Design review: a three-helix-face minibinder against a phosphopantetheinyl transferase surface

The site posed a mixed chemical problem. Greasy side chains, including phenylalanine, tryptophan, leucine and isoleucine, lay among acids and bases of both signs, so a binder had to bury oily surface while matching each charge with its opposite. The target was a 4'-phosphopantetheinyl transferase superfamily protein from Alicyclobacillus, possibly one domain of it. Enzymes of this family attach the phosphopantetheine arm of coenzyme A to carrier proteins. All structures and binding outcomes in this review were computed by a prediction model; none was measured.

Target sequence: MELYIMDNYDPHIHRTQGIVPIVFRNFYGQDVSLEKLPAGKPKIRESLGFDFNISHADKMMICGVTRHGMIGVDIEKVTNIDVSIASEFLTHEERHFLMRNGNGNVDDFFRLWTLKEAFVKAIGTGITDDLKAIQFDESVLHQASFSLKEWHFRTLMLGNYRVSICTSEPQDELRFIPLAL

Starting binder, 75 residues: DLQLARMIFVRLLRRGNSEEDAHLRFDELVRDYLRSGDAEAVIRRHLEAAFGGADEEDVRKAVRVLLRAIERARR

Structure prediction before any mutation:
Amino acid sequence: MELYIMDNYDPHIHRTQGIVPIVFRNFYGQDVSLEKLPAGKPKIRESLGFDFNISHADKMMICGVTRHGMIGVDIEKVTNIDVSIASEFLTHEERHFLMRNGNGNVDDFFRLWTLKEAFVKAIGTGITDDLKAIQFDESVLHQASFSLKEWHFRTLMLGNYRVSICTSEPQDELRFIPLAL
Amino acid sequence: DLQLARMIFVRLLRRGNSEEDAHLRFDELVRDYLRSGDAEAVIRRHLEAAFGGADEEDVRKAVRVLLRAIERARR
Repeated sequence: MELYIMDNYDPHIHRTQGIVPIVFRNFYGQDVSLEKLPAGKPKIRESLGFDFNISHADKMMICGVTRHGMIGVDIEKVTNIDVSIASEFLTHEERHFLMRNGNGNVDDFFRLWTLKEAFVKAIGTGITDDLKAIQFDESVLHQASFSLKEWHFRTLMLGNYRVSICTSEPQDELRFIPLAL
Repeated sequence: DLQLARMIFVRLLRRGNSEEDAHLRFDELVRDYLRSGDAEAVIRRHLEAAFGGADEEDVRKAVRVLLRAIERARR
């Protein structure tokens, strides 16, 4: 499983339709074209056994690629936001353990948010576009890698950005690859 | 500074738009908001245009949450 990382992302230059074909040609030797699913998620038109997902925040873009099952990725810059407003997208139990010690920890919030977004994006059907469709327990605040039912999660920091990955199958080593474009 | 508002807006629009397009639509919303001074009307217009025939209750809830995020960011 590979995570391609761009740290000079500009939404007016770096478009998904341009970036993803370059990644597949340069790193997998494959010519691909993209199509949208009904929920707006881009996918590879060609049946090659790959799945990918892309996410960007501020100056960062990430592209996750797997050969085994489905993948969802999410990136957010960790900043001092009003967690109480954002907590409306969390389950009651998640709001409870996040807010137990006052206004909520922003690092814990971005961990939860990106984990839930990665899950929804891995499914890619639009049926589960509600972040309450999955319930995490408090233990995920201390785990970089874990499973919940058949789903596999990884979460990490890239500088001041929180990154989470969800896959439908177990993965081998996660490789980080700088993308200079 | 509008990061939370952007996160919420992109989340809501992903139902019928690419994430990339939703980010660009948020930039348009911000420009219109800065010119209008009526944040609720601007937000409603952009959400209604993006959802096309969405349930009025769902639109109202989305407007409320996004307005709170934008107003919080202005402090």

In the starting model, helix 1 of the binder supplied Leu4, Met7 and Ile8 to the target's oily patch, around Ile85, Phe89, Phe109 and Trp113. Helices 1, 2 and 4 added charged side chains around it. This design was the first parent. Each candidate below was compared with the parent of its moment.

1. The first candidate carried E19I, in helix 2 of the binder. For binding to the target, E19I was predicted to be strongly detrimental, and the parent was kept. Glu19 had formed a salt bridge with target Lys121, despite sitting near the like-charged Asp74. The model could not place Ile19 reliably. A likely reason is that a neutral, oily side chain cannot pair with the lysine.

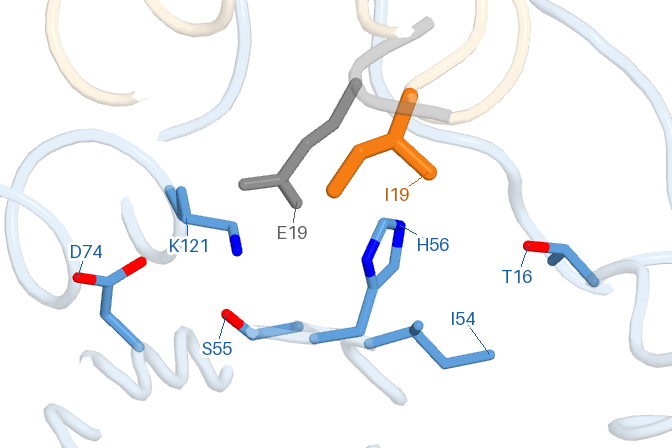
E19I in close-up, with the old side chain in gray, the new one in orange and target residues including Asp74 and Lys121 in blue. Only one of the repeated predictions is pictured each time, with dashes for its possible hydrogen bonds; a bond that most other predictions lack is treated as absent in the text.

2. The next candidate carried R68I, in helix 4 of the binder. Variant R68I was annotated by the model as strongly affinity-lowering, so the parent stood. Arg68 had rested on target Ile85 and formed a salt bridge with Glu88. Ile68 had no dependable placement. Isoleucine could in principle suit Ile85, but it has no charge to offer Glu88, which probably counted against it.

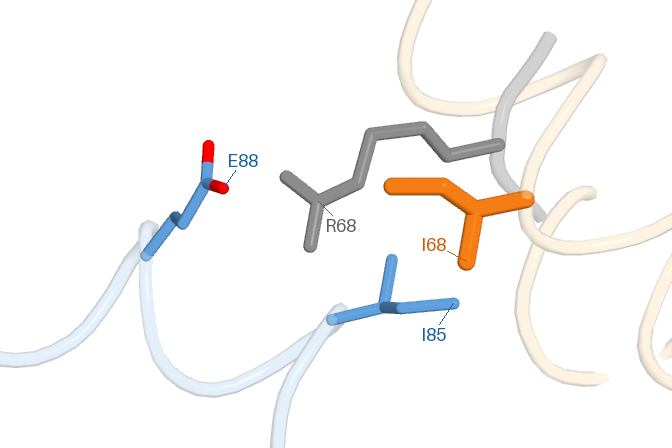
R68I laid onto the earlier design's pose, near target Ile85 and Glu88.

3. This candidate combined E20Q in helix 2 with R68M in helix 4. The E20Q/R68M variant was predicted to bind the target much worse, and the parent was unchanged. Glu20 had held target Arg15 by a salt bridge and hydrogen-bonded to Thr16; Gln20 kept no lasting contact. Met68 moved to Phe89, and the whole pose differed. Both mutations removed a charge that had been paired, a plausible cause, though their shares cannot be separated.

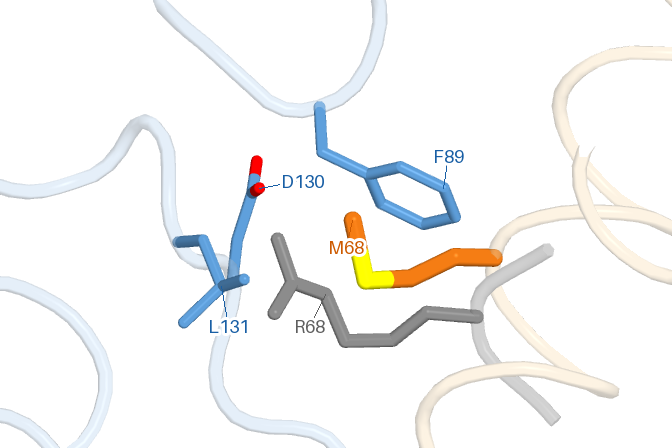
R68M, with the old binder laid onto the new pose, near target Phe89 and Leu131.

4. Three mutations came together here: E20H and H23Q in helix 2, and V65I in helix 4. If E20H, H23Q and V65I are introduced into the binder, binding to the target is expected to weaken greatly; the parent was retained. Glu20 had paired with target Arg15, His23 had lain against His56, and Val65 had covered Phe89. None of the replacements was placed with confidence. Losing the acid opposite Arg15 may have hurt, but no single mutation can be blamed.

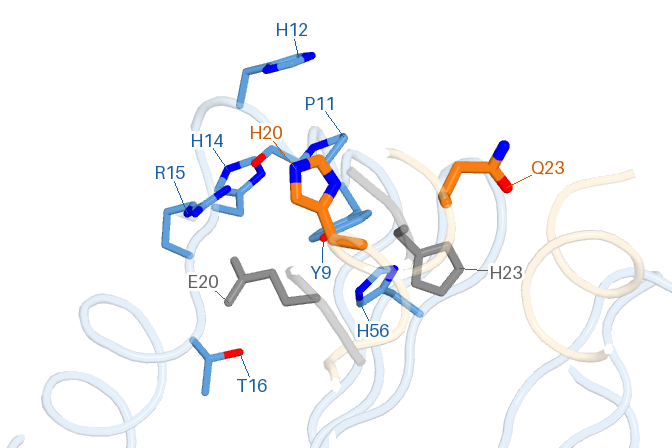
E20H and H23Q laid onto the earlier design's pose, near target Arg15, Thr16 and His56.

5. This candidate paired N17M, in the loop after helix 1, with L24F in helix 2. For variant N17M/L24F, the predicted affinity change was a large loss, and the parent carried on. Asn17 had only brushed target Ala39 and Gly40, and Leu24 had made equally light contact with Arg15. Neither new side chain was placed reliably. Such slight contacts do not explain so large a drop.

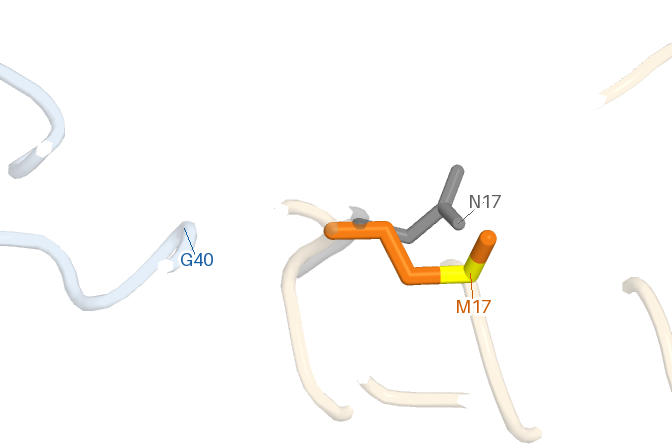
N17M laid onto the earlier design's pose, near target Gly40.

6. Here the mutations were Q3E and R15H, both in helix 1. For binding to the target, Q3E with R15H was predicted to be severely detrimental, leaving the parent in place. Gln3 had hydrogen-bonded to Thr79 and to the backbone of Lys77; Glu3 instead lay against Ile85. Arg15 had skimmed Pro38, Ala39 and Asp129, whereas His15 met Tyr9 and Pro11 and hydrogen-bonded to the backbone of Asp58. The binder had adopted a different pose. An acid against oily Ile85 looks like a poor match, though R15H may have contributed as well.

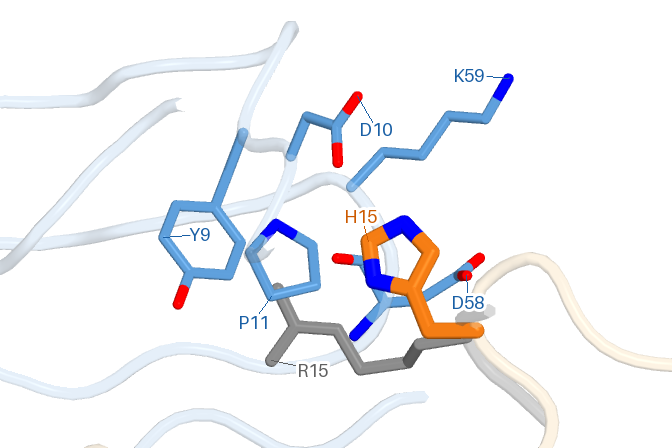
R15H, with the old binder laid onto the new pose, near target Tyr9, Pro11 and Asp58.

7. This candidate changed two helix 1 positions, M7Y and R11V. Variant M7Y/R11V was annotated as strongly affinity-lowering in the predictions, and the parent did not change. Met7 had filled a pocket-like patch of Glu76, Phe109, Phe110 and Trp113. Arg11 had bridged to Glu117, hydrogen-bonded to the backbone of Asp129 and covered Leu131. Neither replacement had a trustworthy position. Valine cannot supply the lost charge, and tyrosine is bulkier than methionine; either could have contributed.

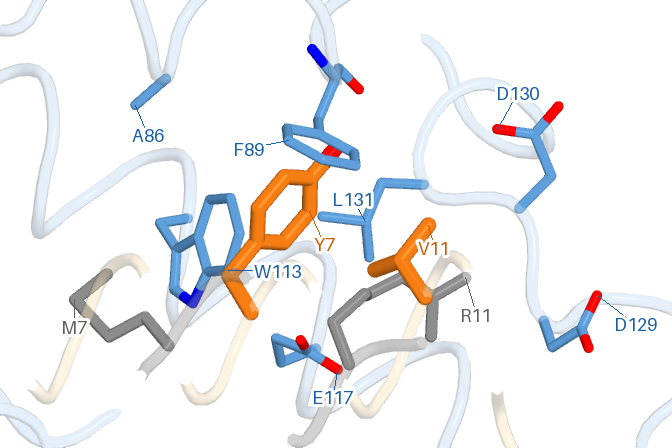
M7Y and R11V laid onto the earlier design's pose, near target Trp113, Glu117 and Asp129.

8. The mutations were L4F in helix 1 and E20S in helix 2. The L4F/E20S variant was predicted to bind the target far worse, so the parent remained. Leu4 had sat on Ile81, Ile85 and Ala86; Phe4 reached Ala86, Phe89, Phe109 and Trp113 instead. Ser20 held no lasting contact where Glu20 had paired with Arg15. The pose shifted, and Met7 lost Phe109 while Arg11 lost Asp129. The larger ring may have displaced its neighbors, but the uncharged serine is an equally open explanation.

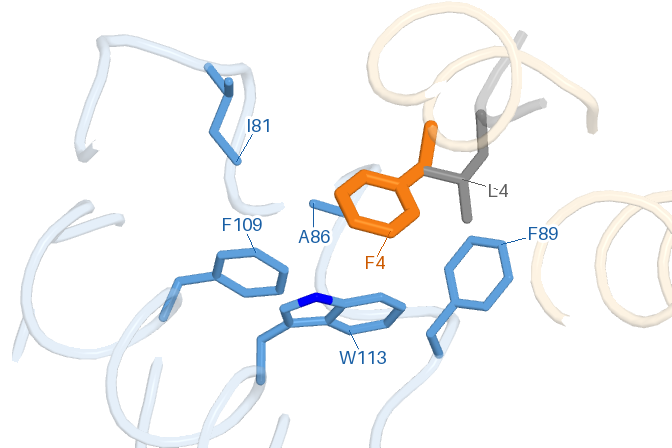
L4F, with the old binder laid onto the new pose, near target Ile81, Phe89 and Trp113.

9. Three mutations were made: R11K in helix 1, with E20Q and D21E in helix 2. If R11K, E20Q and D21E are introduced into the binder, the model expects binding to the target to weaken greatly; the parent was kept. Arg11 had engaged Glu117 and Asp129, Glu20 had engaged Arg15, and Asp21 had bridged to Lys36. No new side chain was reliably placed. Lysine and glutamate kept their charges, so the neutral Gln20 is one suspect, not a proven one.

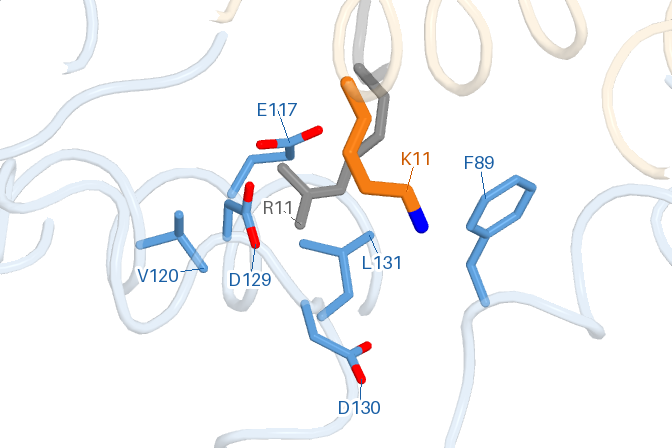
R11K laid onto the earlier design's pose, near target Phe89, Glu117 and Asp129.

10. This candidate had one mutation, L24A, in helix 2. For variant L24A, the predicted affinity change was a large loss, and the parent stayed. Leu24 had made only passing contact with target Arg15, and Ala24 was not placed with confidence. Alanine is smaller and covers less, but the modelled contacts are too slight to account for the size of the effect.

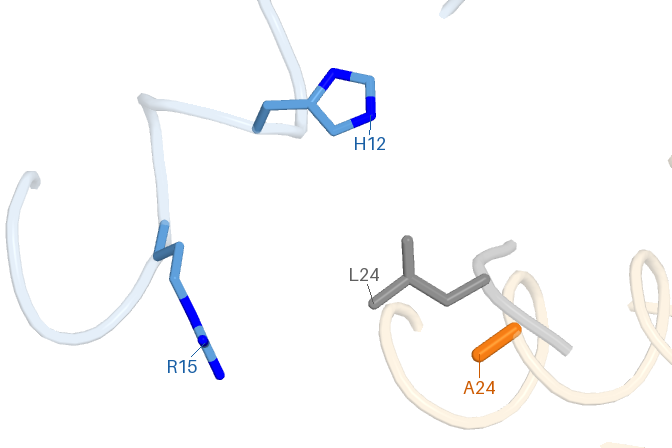
L24A in close-up, near target His12 and Arg15.

11. Here Q3L and R11M, both in helix 1, were combined. For binding to the target, Q3L with R11M was predicted to be highly detrimental, and the parent held its place. Leu3 lay on Ile85, giving up the hydrogen bonds of Gln3 to Thr79 and the Lys77 backbone. Met11 rested on Trp113, without the salt bridge Arg11 had made to Glu117. The pose was also different. Exchanging polar groups for oily ones probably cost partners that the new contacts did not replace.

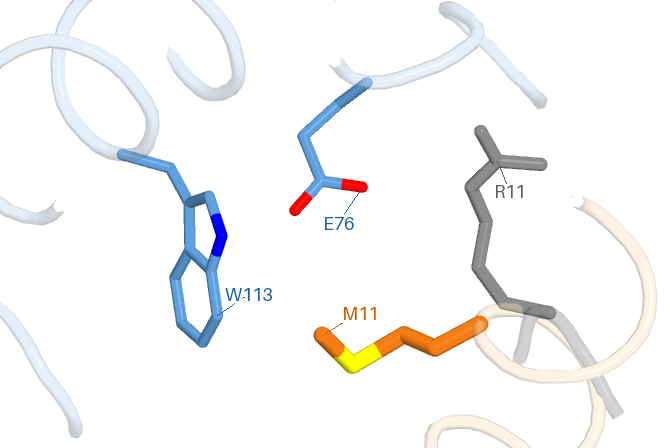
R11M, with the old binder laid onto the new pose, near target Glu76 and Trp113.

12. The mutations were K61R and R72G, both in helix 4. Variant K61R/R72G was annotated as affinity-enhancing by the model, and it became the new parent. Neither Lys61 nor Arg61 held a lasting contact. Arg72 had lain against Ile85 and formed a salt bridge with Asp82, while Gly72 touched nothing steadily. The contacts therefore do not explain the gain; they suggest only that Arg72's contacts were dispensable in this setting.

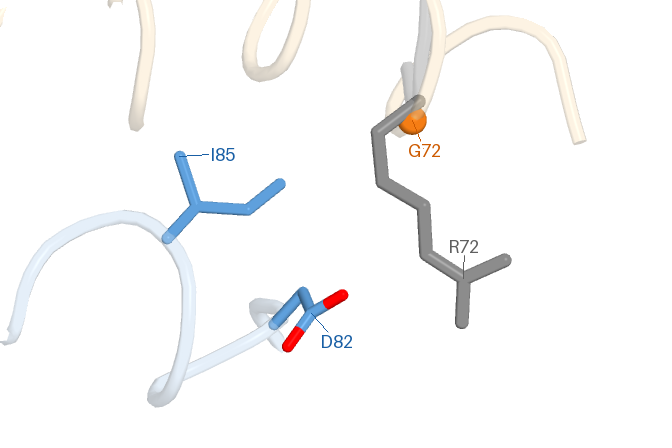
R72G in close-up, near target Asp82 and Ile85.

13. This candidate placed E19K in helix 2 of the new parent. The E19K variant was predicted to bind the target worse, so the parent was not replaced. Glu19 had paired with Lys121 while tolerating nearby Asp74. Lys19 could have suited the aspartate, yet it kept no lasting contact. Repulsion between two lysines is the likely difficulty.

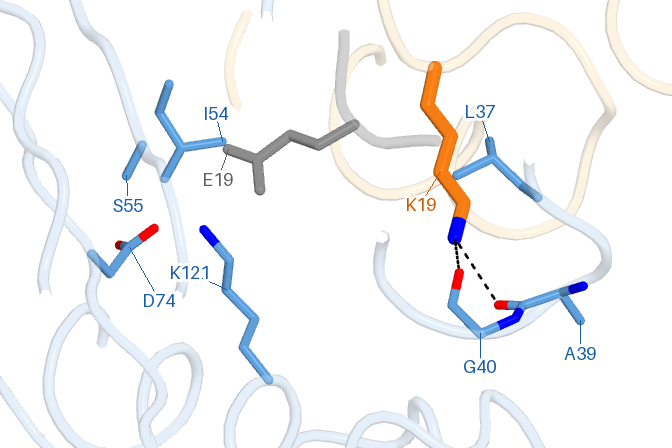
E19K in close-up, near target Asp74 and Lys121.

14. Two helix 1 mutations were combined, L4A and R14W. If L4A and R14W are introduced into the binder, binding to the target is predicted to weaken; the parent was retained. Ala4 kept Ile81 but lost Ile85 and Ala86. Trp14 lay on Val120 and Lys121, without the salt bridge Arg14 had made to Glu117. Elsewhere, the Gly16 backbone gained a hydrogen bond to the backbone of Ala39, and Arg11 lost its salt bridge with Asp129. Less oily coverage and a missing charge are both reasonable causes.

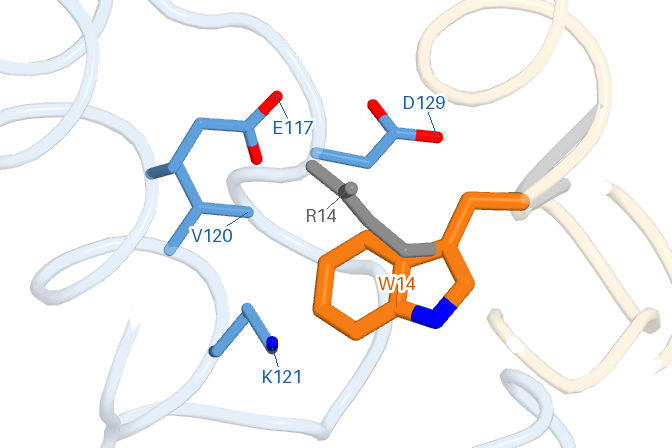
R14W in close-up, near target Glu117, Val120 and Lys121.

15. This candidate carried R11H, in helix 1. For variant R11H, the predicted affinity change was a gain, and the mutation was carried into the new parent. In the previous parent, Arg11 had covered Phe89, Trp113 and Leu131 and had held Asp129 by a salt bridge and a backbone hydrogen bond. His11 gave up Asp129, stayed on the three oily residues and hydrogen-bonded to Glu117. An aromatic ring that is also polar plausibly suits this mixed spot.

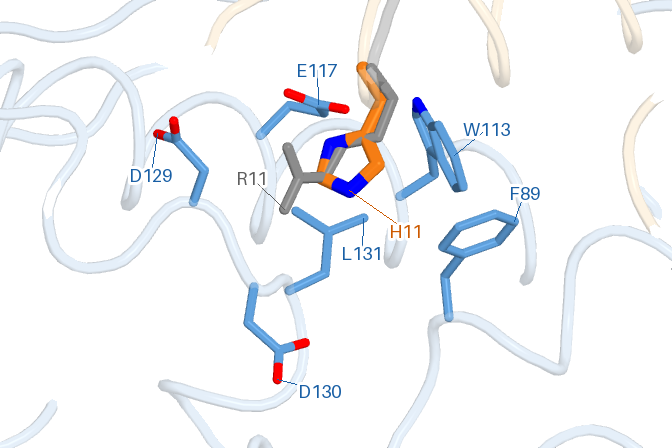
R11H in close-up, near target Phe89, Trp113, Glu117 and Leu131.

16. Three mutations arrived together: L12F and G16V in helix 1, and V65I in helix 4. For binding to the target, L12F, G16V and V65I were jointly predicted to be beneficial, and all three entered the parent. Phe12 settled on Phe89, which Leu12 had only grazed. Ile65 covered Glu88 as well as Phe89. Val16 lost the backbone hydrogen bond to Ala39, and Glu19 and Asp21 lost contacts with Ser55 and Lys36. Arg61 gained a hydrogen bond to the backbone of Glu88, though near like-charged Lys132. Fuller oily cover of Phe89 may be the reason, but the three were never separated.

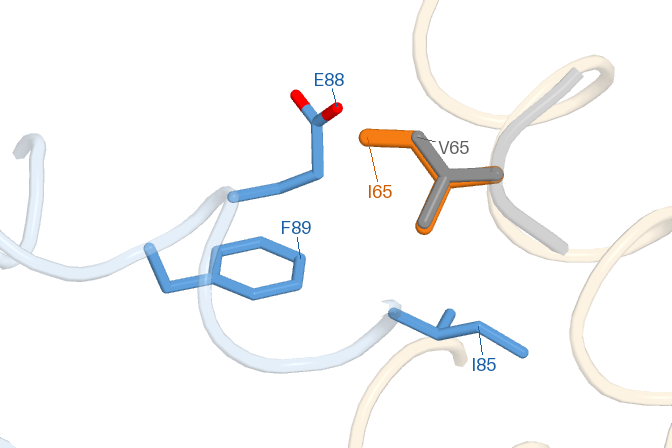
V65I in close-up, near target Ile85, Glu88 and Phe89.

17. The mutations were D1Q at the start of the chain, R15Y in helix 1 and H23Q in helix 2. Variant D1Q/R15Y/H23Q was annotated as strongly affinity-lowering, again a prediction, and the parent stood. Tyr15 gained much: it lay on Ala39, Lys41, Lys121 and Gly126 and hydrogen-bonded to the backbones of Val120 and Lys121. Gln23, however, lost the contact His23 had made with His56, and residue 1 touched nothing steadily either way. That loss may matter, but the contacts do not truly explain the result.

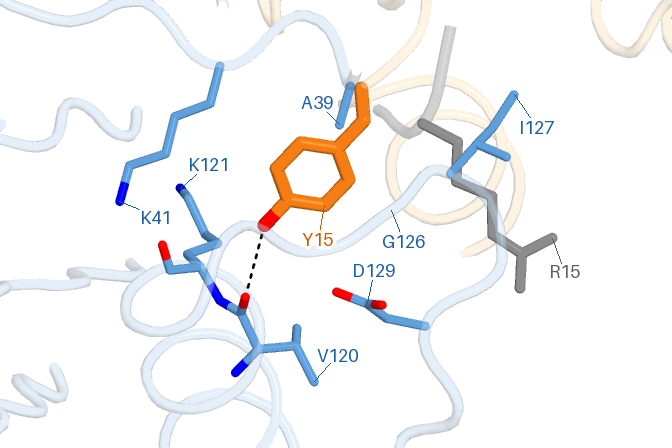
R15Y, with the old binder laid onto the new pose, near target Ala39, Lys41, Val120 and Lys121.

18. This candidate joined S18G, in the loop before helix 2, with E19D at the beginning of that helix. The S18G/E19D variant was predicted to bind the target worse, and the parent was kept. Asp19 preserved both the salt bridge to Lys121 and the closeness to Asp74. Gly18 kept only a faint touch on Gly40. Asp21 and Arg61 even gained salt bridges, to Lys36 and Glu88. The contacts leave the loss unexplained.

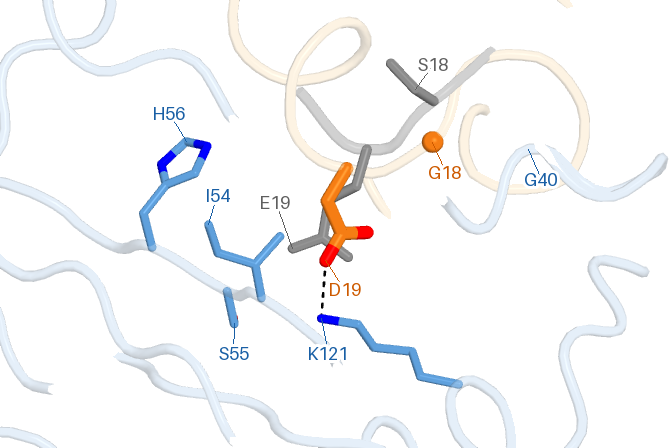
S18G and E19D in close-up, near target Gly40, Ser55 and Lys121.

The best design overall was therefore the parent from candidate 16, carrying R11H, L12F, G16V, K61R, V65I and R72G. It was predicted to bind far better than the starting binder, with a confidently modelled interface. In that model, Arg75 formed a salt bridge with target Asp82, the residue Arg72 had once held.

Final binder: DLQLARMIFVHFLRRVNSEEDAHLRFDELVRDYLRSGDAEAVIRRHLEAAFGGADEEDVRRAVRILLRAIEGARR

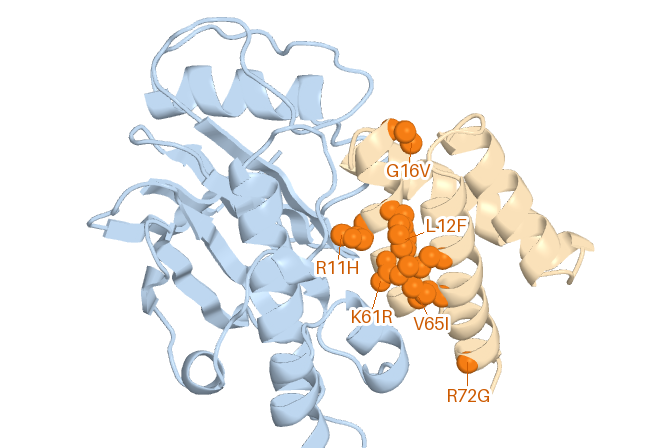
The whole final complex, with the target in pale blue, the binder in pale orange and the side chains that differ from the start shown as orange spheres.

The predictions favor a binder whose helix 1 presents an oily face to this target. Leu4 served Ile81, Ile85 and Ala86, and Met7 served Phe109, Phe110 and Trp113; every change tried at either was predicted to lose, though always alongside another mutation. Phe12 and Ile65 appear to suit Phe89, but their benefit was seen only as part of a trio, and V65I had also appeared in a losing set. At position 11, histidine is the best supported choice, since R11H gained on its own.

Around that core, charge should be matched. Glu19 suits Lys121: isoleucine and lysine each failed alone, while aspartate remains unsettled because it came with S18G. Arg68 suits Glu88, as the single change to isoleucine indicates. Glu20 opposite Arg15, Arg14 opposite Glu117 and Gln3 beside Thr79 also look worth keeping, on evidence from combined mutations only. Leu24 should stay despite its slight contact, because alanine alone was predicted to cost a great deal.

The main things to avoid are neutral or like-charged side chains facing Lys121, and the removal of the positive charge facing Glu88. Contact counting also deserves caution: Tyr15 came with many new contacts in a losing candidate, while R72G gave up a salt bridge in a winning one.